The starting design is a nanobody that sits on a DUF3192 domain-containing protein from Halieaceae, using its three CDR loops and part of its framework.

Target: MMLNRAAVLALVSLAGCAGVPDATDISEEISRGMNYEEIFVMLSDYEMERDFRGDATALQFCSGSNKNAEYVIVWFIGDQVEGVSQYYKEIPSDERCGWFFGEVDWAQAPTAVKTELYIE

Starting nanobody: QVQLQESGGGLVQAGGSLRLSCAASGRDLELKAMGWFRQAPGTEREFVAAIDTDDGTTYYADSVKGRFTISIDKAKNTVYLQMNSLKPEDTAVYYCAALFEDEEGFTRPYWGQGTQVTVSS

Computed backbone of the complex, before any changes:
Amino acid sequence: MMLNRAAVLALVSLAGCAGVPDATDISEEISRGMNYEEIFVMLSDYEMERDFRGDATALQFCSGSNKNAEYVIVWFIGDQVEGVSQYYKEIPSDERCGWFFGEVDWAQAPTAVKTELYIE
Amino acid sequence: QVQLQESGGGLVQAGGSLRLSCAASGRDLELKAMGWFRQAPGTEREFVAAIDTDDGTTYYADSVKGRFTISIDKAKNTVYLQMNSLKPEDTAVYYCAALFEDEEGFTRPYWGQGTQVTVSS
């Protein structure tokens, strides 16, 4: 577990100089059962958007620009991660990815979230 | 509640100039960036220009570089777009946009109602 903290520190250093790491790469570090605060701290350098429905939260974040802007949705029930989804957009060169967050499609949420929202 | 108030659109001859302005208001929100997008009939809305509020970095679509200049008065949360050397292809509805961050650190864009710019030959 100590190696993960050193690797995280190295990634943070690179992000400070060249931007943030790819959103899809960071999404691989997000697991069911992590809490909202852990995710918020992990993503503190990313542009983020969130939407709510009932007790569920869809937290989006993004990275990149141009033809390779990457978007990740972290799905929560209450304080707990239930899963992640990814999507991609072509956006104009050099623009902030945060201008272009897609609307959350709750029908594509993980099964546990859909069950919580009465989407049987 | 965020409100964006655009002004300065109109009809102008090719080669002419217009200056658009847009004031943003929003309580308990931090303004991160402002910009302009445009949409001509039958097309998708396209990026024109934006400015970051923290360091003043500007961004322009290739189609407007060298002709348009964006600036901001941070004290008034007001963005300006000086449009010079206008072409008929610049004819569109121009939308002011503002990227606000809420108290919890989340960002989202807000859009104005749009102002018509028409460039005649």

Numbering runs sequentially along each chain, not by an antibody scheme. Binder Ala33, Phe37, Ala97, Leu99 and Pro109 gather around the target's helical Trp99, while CDR3 lies along the target strand from Met48 to Arg50. Binder Asp52 and Glu104 form salt bridges with target Arg96 and Arg50, respectively. However plausible they seem, all structures and binding effects here are computed, not measured.

Variant p.Thr107Lys has lower predicted affinity than the starting design. In CDR3, Thr107 makes a backbone-to-backbone hydrogen bond with target Met48 and a further bond to that residue's backbone. Lysine trades the short hydroxyl side chain for a long, charged one that may fit poorly, but the variant cannot be placed reliably enough to tell. Threonine stays.

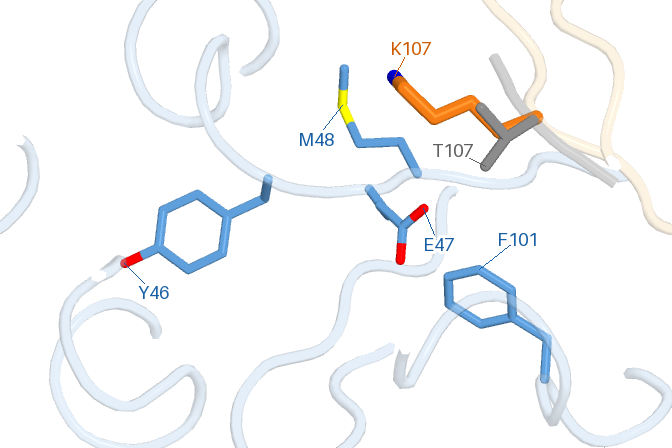
Replacement p.Thr107Lys overlaid on the earlier pose, with the old side chain gray, the new one orange, and target Tyr46, Glu47, Met48 and Phe101 blue. Throughout, dashed lines are the polar contacts of just the one model drawn; only those that persist from model to model count as bonds in the text.

After p.Leu99Met/p.Phe106Leu, modelled binding deteriorates. In CDR3, Leu99 rests against target Arg96 and Trp99, and Phe106 spreads over target Phe40, Met48, Glu49, Arg50 and Leu59. Leucine probably covers that patch less fully than an aromatic ring, though no dependable complex emerges and either replacement could be responsible. Neither is kept.

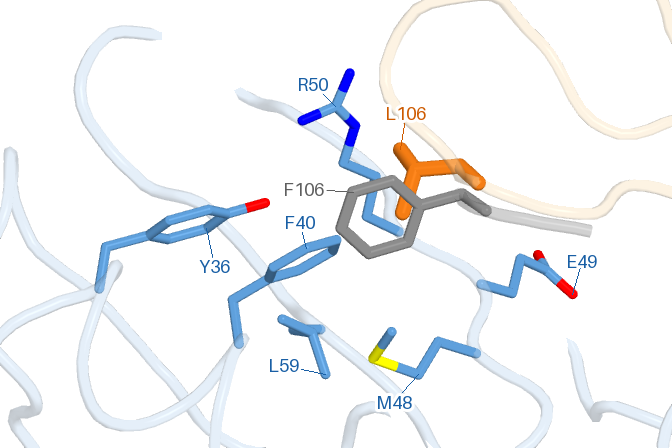
Replacement p.Phe106Leu on the earlier pose, among target residues including Phe40, Met48 and Leu59.

When p.Asp52Glu is introduced, binding is predicted to weaken. Glutamate preserves the CDR2 charge that pairs with target Arg96 but holds it one carbon farther out. The extra reach may disturb the pairing in this setting, although the new contacts are uncertain. The starting design remains the current lead.

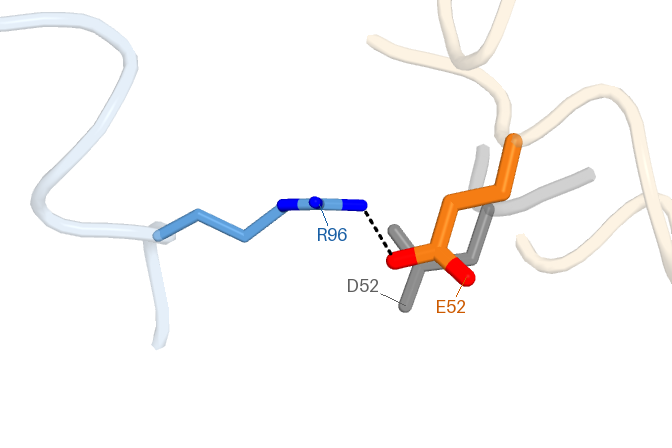
Replacement p.Asp52Glu beside target Arg96.

Per the model, p.Gly35Thr probably lowers affinity. Gly35 in CDR1 only grazes target Trp99. A branched side chain where there was none could crowd the indole ring, an inference with no trustworthy structure to check it against. Glycine is retained.

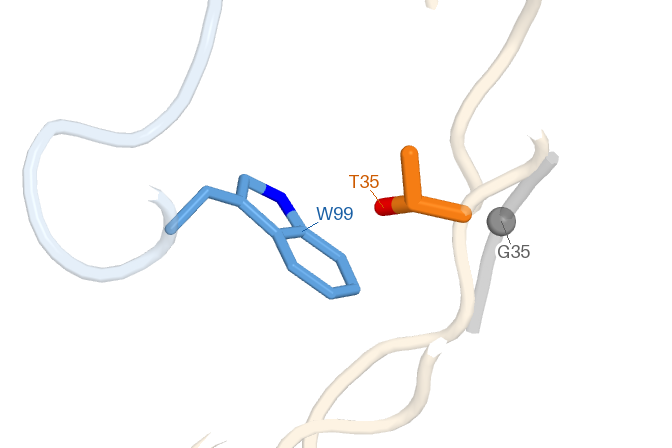
Replacement p.Gly35Thr superimposed on the earlier pose, with target Trp99.

Variant p.Ala50Gln/p.Ala97Arg has lower computed affinity than the current lead. Ala50 in CDR2 brushes target Trp99, and Ala97 in CDR3 sits against it. The variant's placement is unresolved, but two larger, polar side chains plausibly leave too little room for the ring. Both alanines stay.

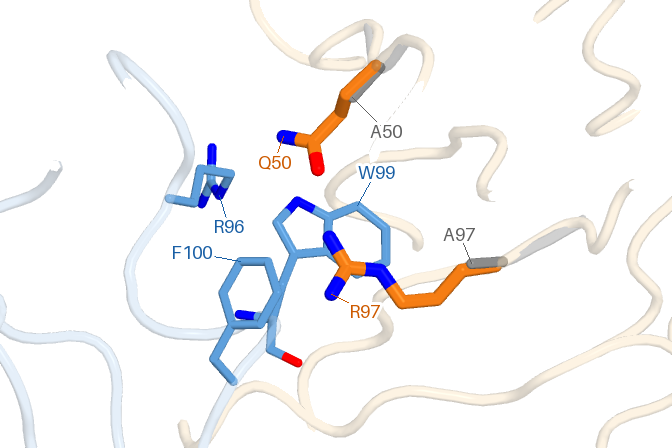
Replacements p.Ala50Gln/p.Ala97Arg on the earlier pose, with target Arg96, Trp99 and Phe100.

Predicted binding after p.Tyr59Leu remains comparable. Tyr59 in CDR2 leans on Asp94 in a target loop. The result suggests that the aromatic ring is dispensable, although where leucine would sit is unclear. The replacement is not carried forward.

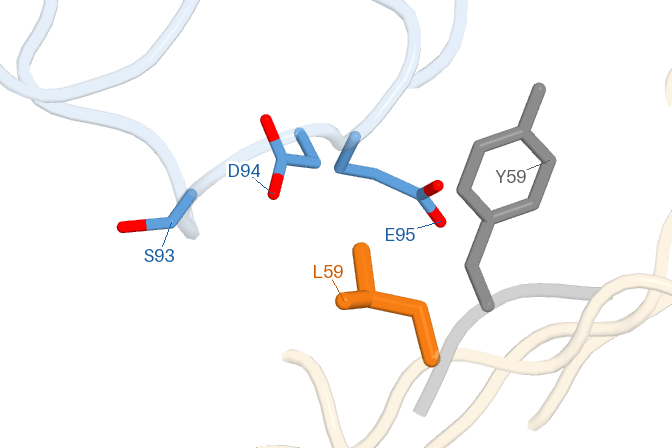
Replacement p.Tyr59Leu next to target Ser93, Asp94 and Glu95.

When p.Ala33Ser/p.Pro109Lys enters the current lead, modelled binding improves greatly. Both original residues touch target Trp99, and both successors keep that contact while adding a hydrogen bond: Ser33 in CDR1 to the tryptophan, and Lys109 in CDR3 to its backbone. Binder Ala50 also settles against it. Polar bonds added to existing packing probably secure this residue, though the contributions of the two replacements cannot be separated. This variant becomes the current lead.

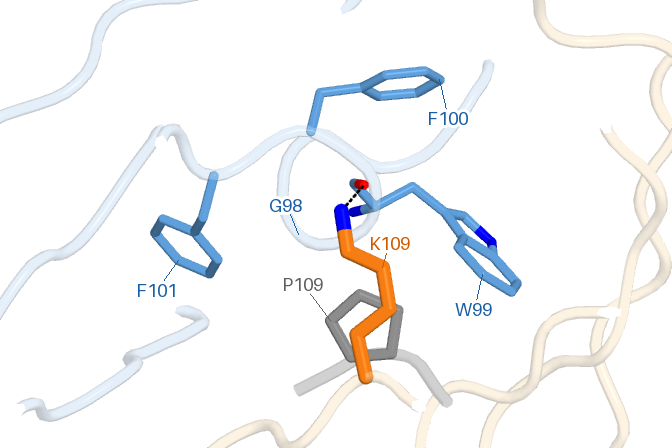
Replacement p.Pro109Lys with target Gly98, Trp99, Phe100 and Phe101.

The model indicates that p.Tyr59Lys/p.Leu99Ile probably lowers affinity sharply. In the lead, binder Tyr59 lies against target Asp94 and Glu95, and binder Leu99 against target Arg96 and Trp99. Lysine might seem suited to the acidic pair, yet no convincing arrangement results. Isoleucine branches closer to the backbone and may fit badly beside the tryptophan, but either change could be at fault. Both are dropped.

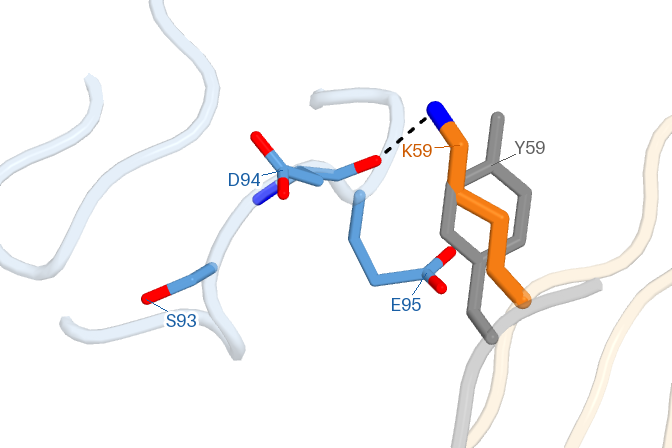
Replacement p.Tyr59Lys alongside target Ser93, Asp94 and Glu95.

Variant p.Met34Ile/p.Asp52Ala has far lower predicted affinity than the current lead. Met34 in CDR1 hardly reaches target Trp99. Binder Asp52 pairs with target Arg96 while lying near the like-charged target Glu95, and alanine can provide neither the attraction nor the repulsion. An uncompensated loss of the bridge is one explanation and a shifted CDR1 another, with no reliable geometry to decide between them. The lead is unchanged.

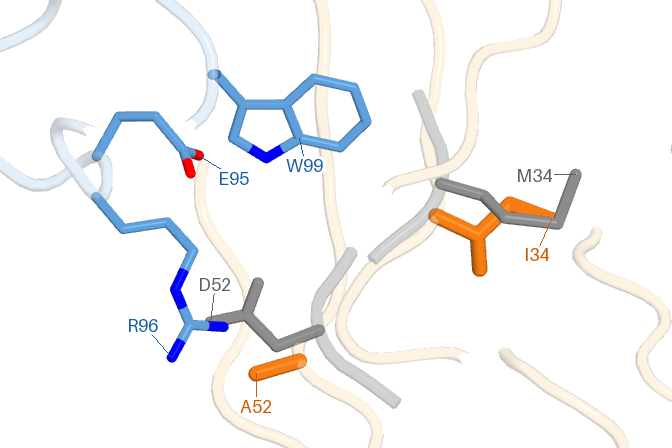
Replacements p.Met34Ile/p.Asp52Ala with target Glu95, Arg96 and Trp99.

Computed binding after p.Asp52Gly/p.Glu104Arg deteriorates severely. The pair removes the acids that bridge to target Arg96 and Arg50, and puts a positive charge where the partner of target Arg50 used to be. Lost charge complementarity is a reasonable reading, though the new interface is undetermined. Both acids are retained.

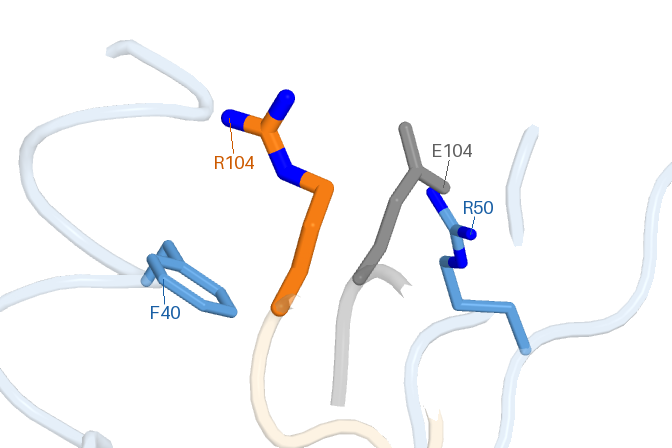
Replacement p.Glu104Arg near target Phe40 and Arg50.

With p.Asp52Glu/p.Thr107Ile introduced, predicted binding is essentially unchanged. Binder Glu52 keeps the bridge to target Arg96 and remains near target Glu95. Binder Ile107 preserves the backbone pairing with target Met48 and exchanges the additional hydrogen bond for packing against that residue. Since glutamate alone is unfavorable in the starting design, opposing effects may be cancelling here. Neither is adopted.

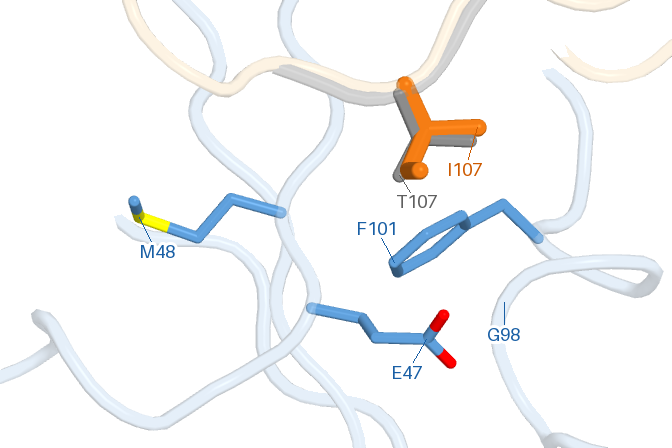
Replacement p.Thr107Ile among target Glu47, Met48, Gly98 and Phe101.

Per the model, p.Lys32Leu probably does not alter affinity. Lys32 in CDR1 makes a backbone hydrogen bond with target Arg96 but also brings two positive charges together. Leucine loses both interactions and only skims target Glu47 and Arg96, while binder Ala50 eases off target Trp99. The relief and the losses may balance, and lysine stays.

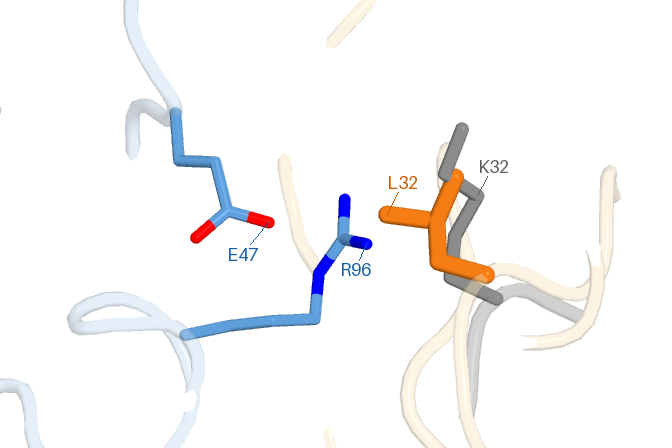
Replacement p.Lys32Leu with target Glu47 and Arg96.

Variant p.Thr107Leu has higher predicted affinity than the current lead. The backbone pairing with target Met48 survives, and although threonine's additional hydrogen bond goes, leucine now nestles against target Glu47 and Gly98. Its nonpolar bulk spans two separate stretches of the target chain, which appears to be worth more than the hydroxyl. Leu107 joins the lead.

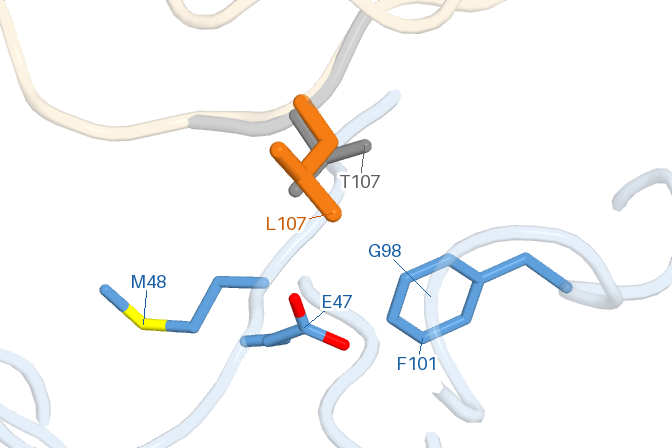
Replacement p.Thr107Leu beside target Glu47, Met48, Gly98 and Phe101.

After p.Leu107Ser, modelled binding deteriorates. Serine restores the second hydrogen bond to the backbone of target Met48 but gives up the packing against target Glu47 and Gly98. Binder Lys109 gains a bond to the backbone of target Phe101, and binder Asp52 no longer sits close to target Glu95. These polar gains apparently fail to repay the lost packing, so leucine stays.

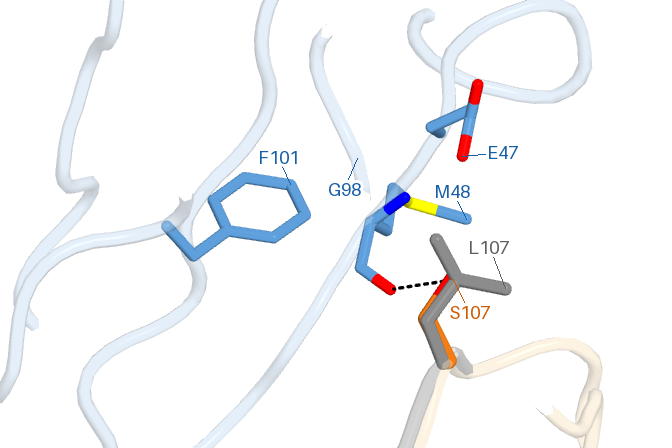
Replacement p.Leu107Ser with target Glu47, Met48, Gly98 and Phe101.

When p.Asp52Trp/p.Tyr59Thr is introduced, binding is predicted to improve. Binder Trp52 gives up the salt bridge but lies against target Arg96 and Trp99, and it hydrogen-bonds to target Glu95 where aspartate presented a like charge. Binder Asp54 and Asp55 take over the pairing with target Arg96. Binder Thr59 still contacts target Asp94 and Glu95, though framework Phe47 loses touch with the latter. CDR2 seems to gain packing while keeping the arginine paired, but neither replacement is tested alone. Both enter the lead.

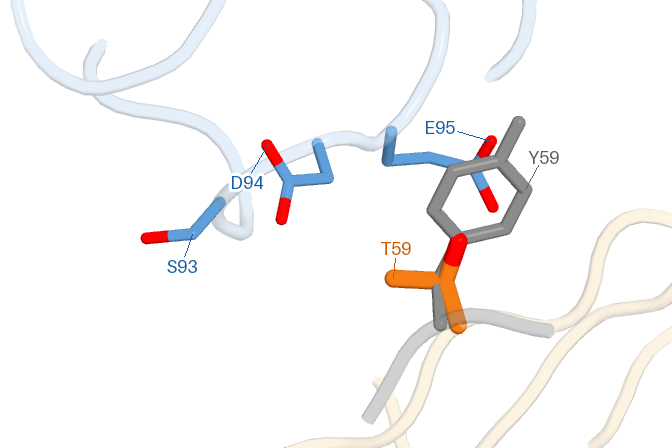
Replacement p.Tyr59Thr next to target Ser93, Asp94 and Glu95.

According to the model, p.Thr57Ser probably leaves affinity as it is. Thr57 in CDR2 has only marginal contact with target Arg96, whereas serine hydrogen-bonds to it. The bond may add little because two binder aspartates already engage that arginine. Threonine is kept.

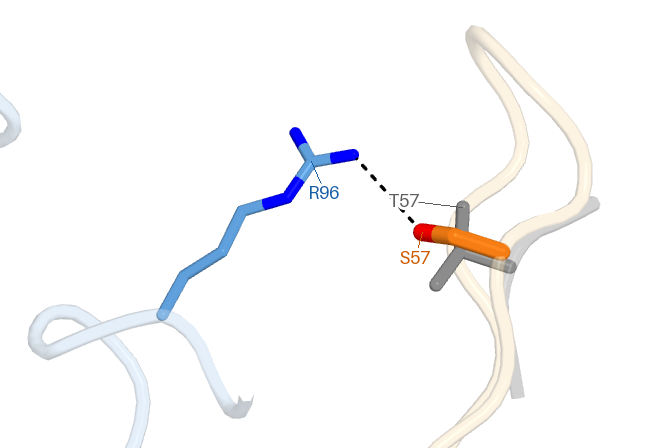
Replacement p.Thr57Ser beside target Arg96.

Variant p.Glu104Lys/p.Leu107Ser has far lower computed affinity than the current lead. Binder Lys104 loses the salt bridge and scarcely meets target Phe40 and Arg50. Binder Ser107 trades leucine's packing for hydrogen bonds to target Glu47 and the Met48 backbone, and binder Lys32 gains a bridge to that glutamate. The drop exceeds that for serine alone, suggesting that the charge reversal carries its own cost. Neither is kept.

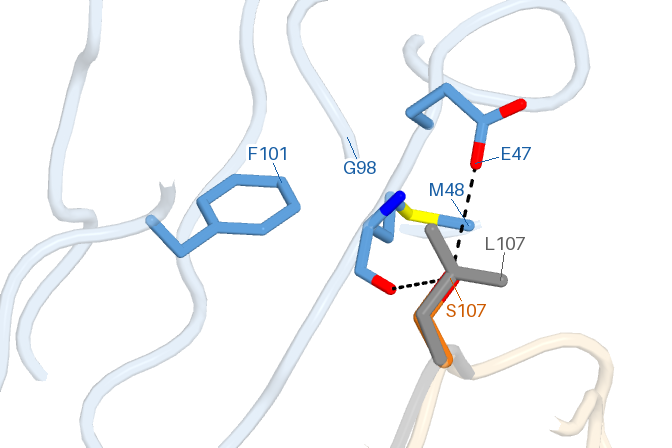
Replacement p.Leu107Ser amid target Glu47, Met48, Gly98 and Phe101.

The best design overall carries p.Ala33Ser/p.Asp52Trp/p.Tyr59Thr/p.Thr107Leu/p.Pro109Lys. It is predicted to bind far better than the starting nanobody, and its interface is modelled with confidence.

Final nanobody: QVQLQESGGGLVQAGGSLRLSCAASGRDLELKSMGWFRQAPGTEREFVAAIWTDDGTTTYADSVKGRFTISIDKAKNTVYLQMNSLKPEDTAVYYCAALFEDEEGFLRKYWGQGTQVTVSS

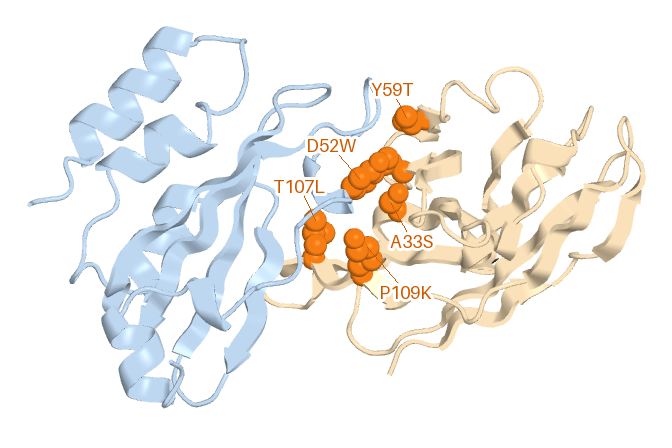
The whole final complex, with the target pale blue, the binder pale orange and side chains that differ from the start as orange spheres.

The predictions favor a binder that encloses target Trp99. Binder Phe37, Trp52 and Leu99 supply hydrophobic walls, small residues at 35, 50 and 97 appear to leave room for the ring, and Ser33 and Lys109 together add hydrogen bonds. Along the target strand, the favored arrangement has an aromatic residue at binder 106 and leucine at 107, whose backbone pairs with target Met48.

Both target arginines are best served by acidic partners: binder Asp102 and Glu104 for target Arg50, and binder Asp54 and Asp55 for target Arg96. Tryptophan at binder 52, combined with threonine at 59, suits the loop bearing target Asp94 and Glu95. On the binder, the predictions argue against enlarging the small residues at 35, 50 and 97, placing a positive charge at 104, or using lysine or serine at 107. Shrinking position 52 also looks unfavorable, though that evidence comes only from paired replacements. An extra hydrogen bond is not by itself expected to strengthen binding, especially when it costs packing.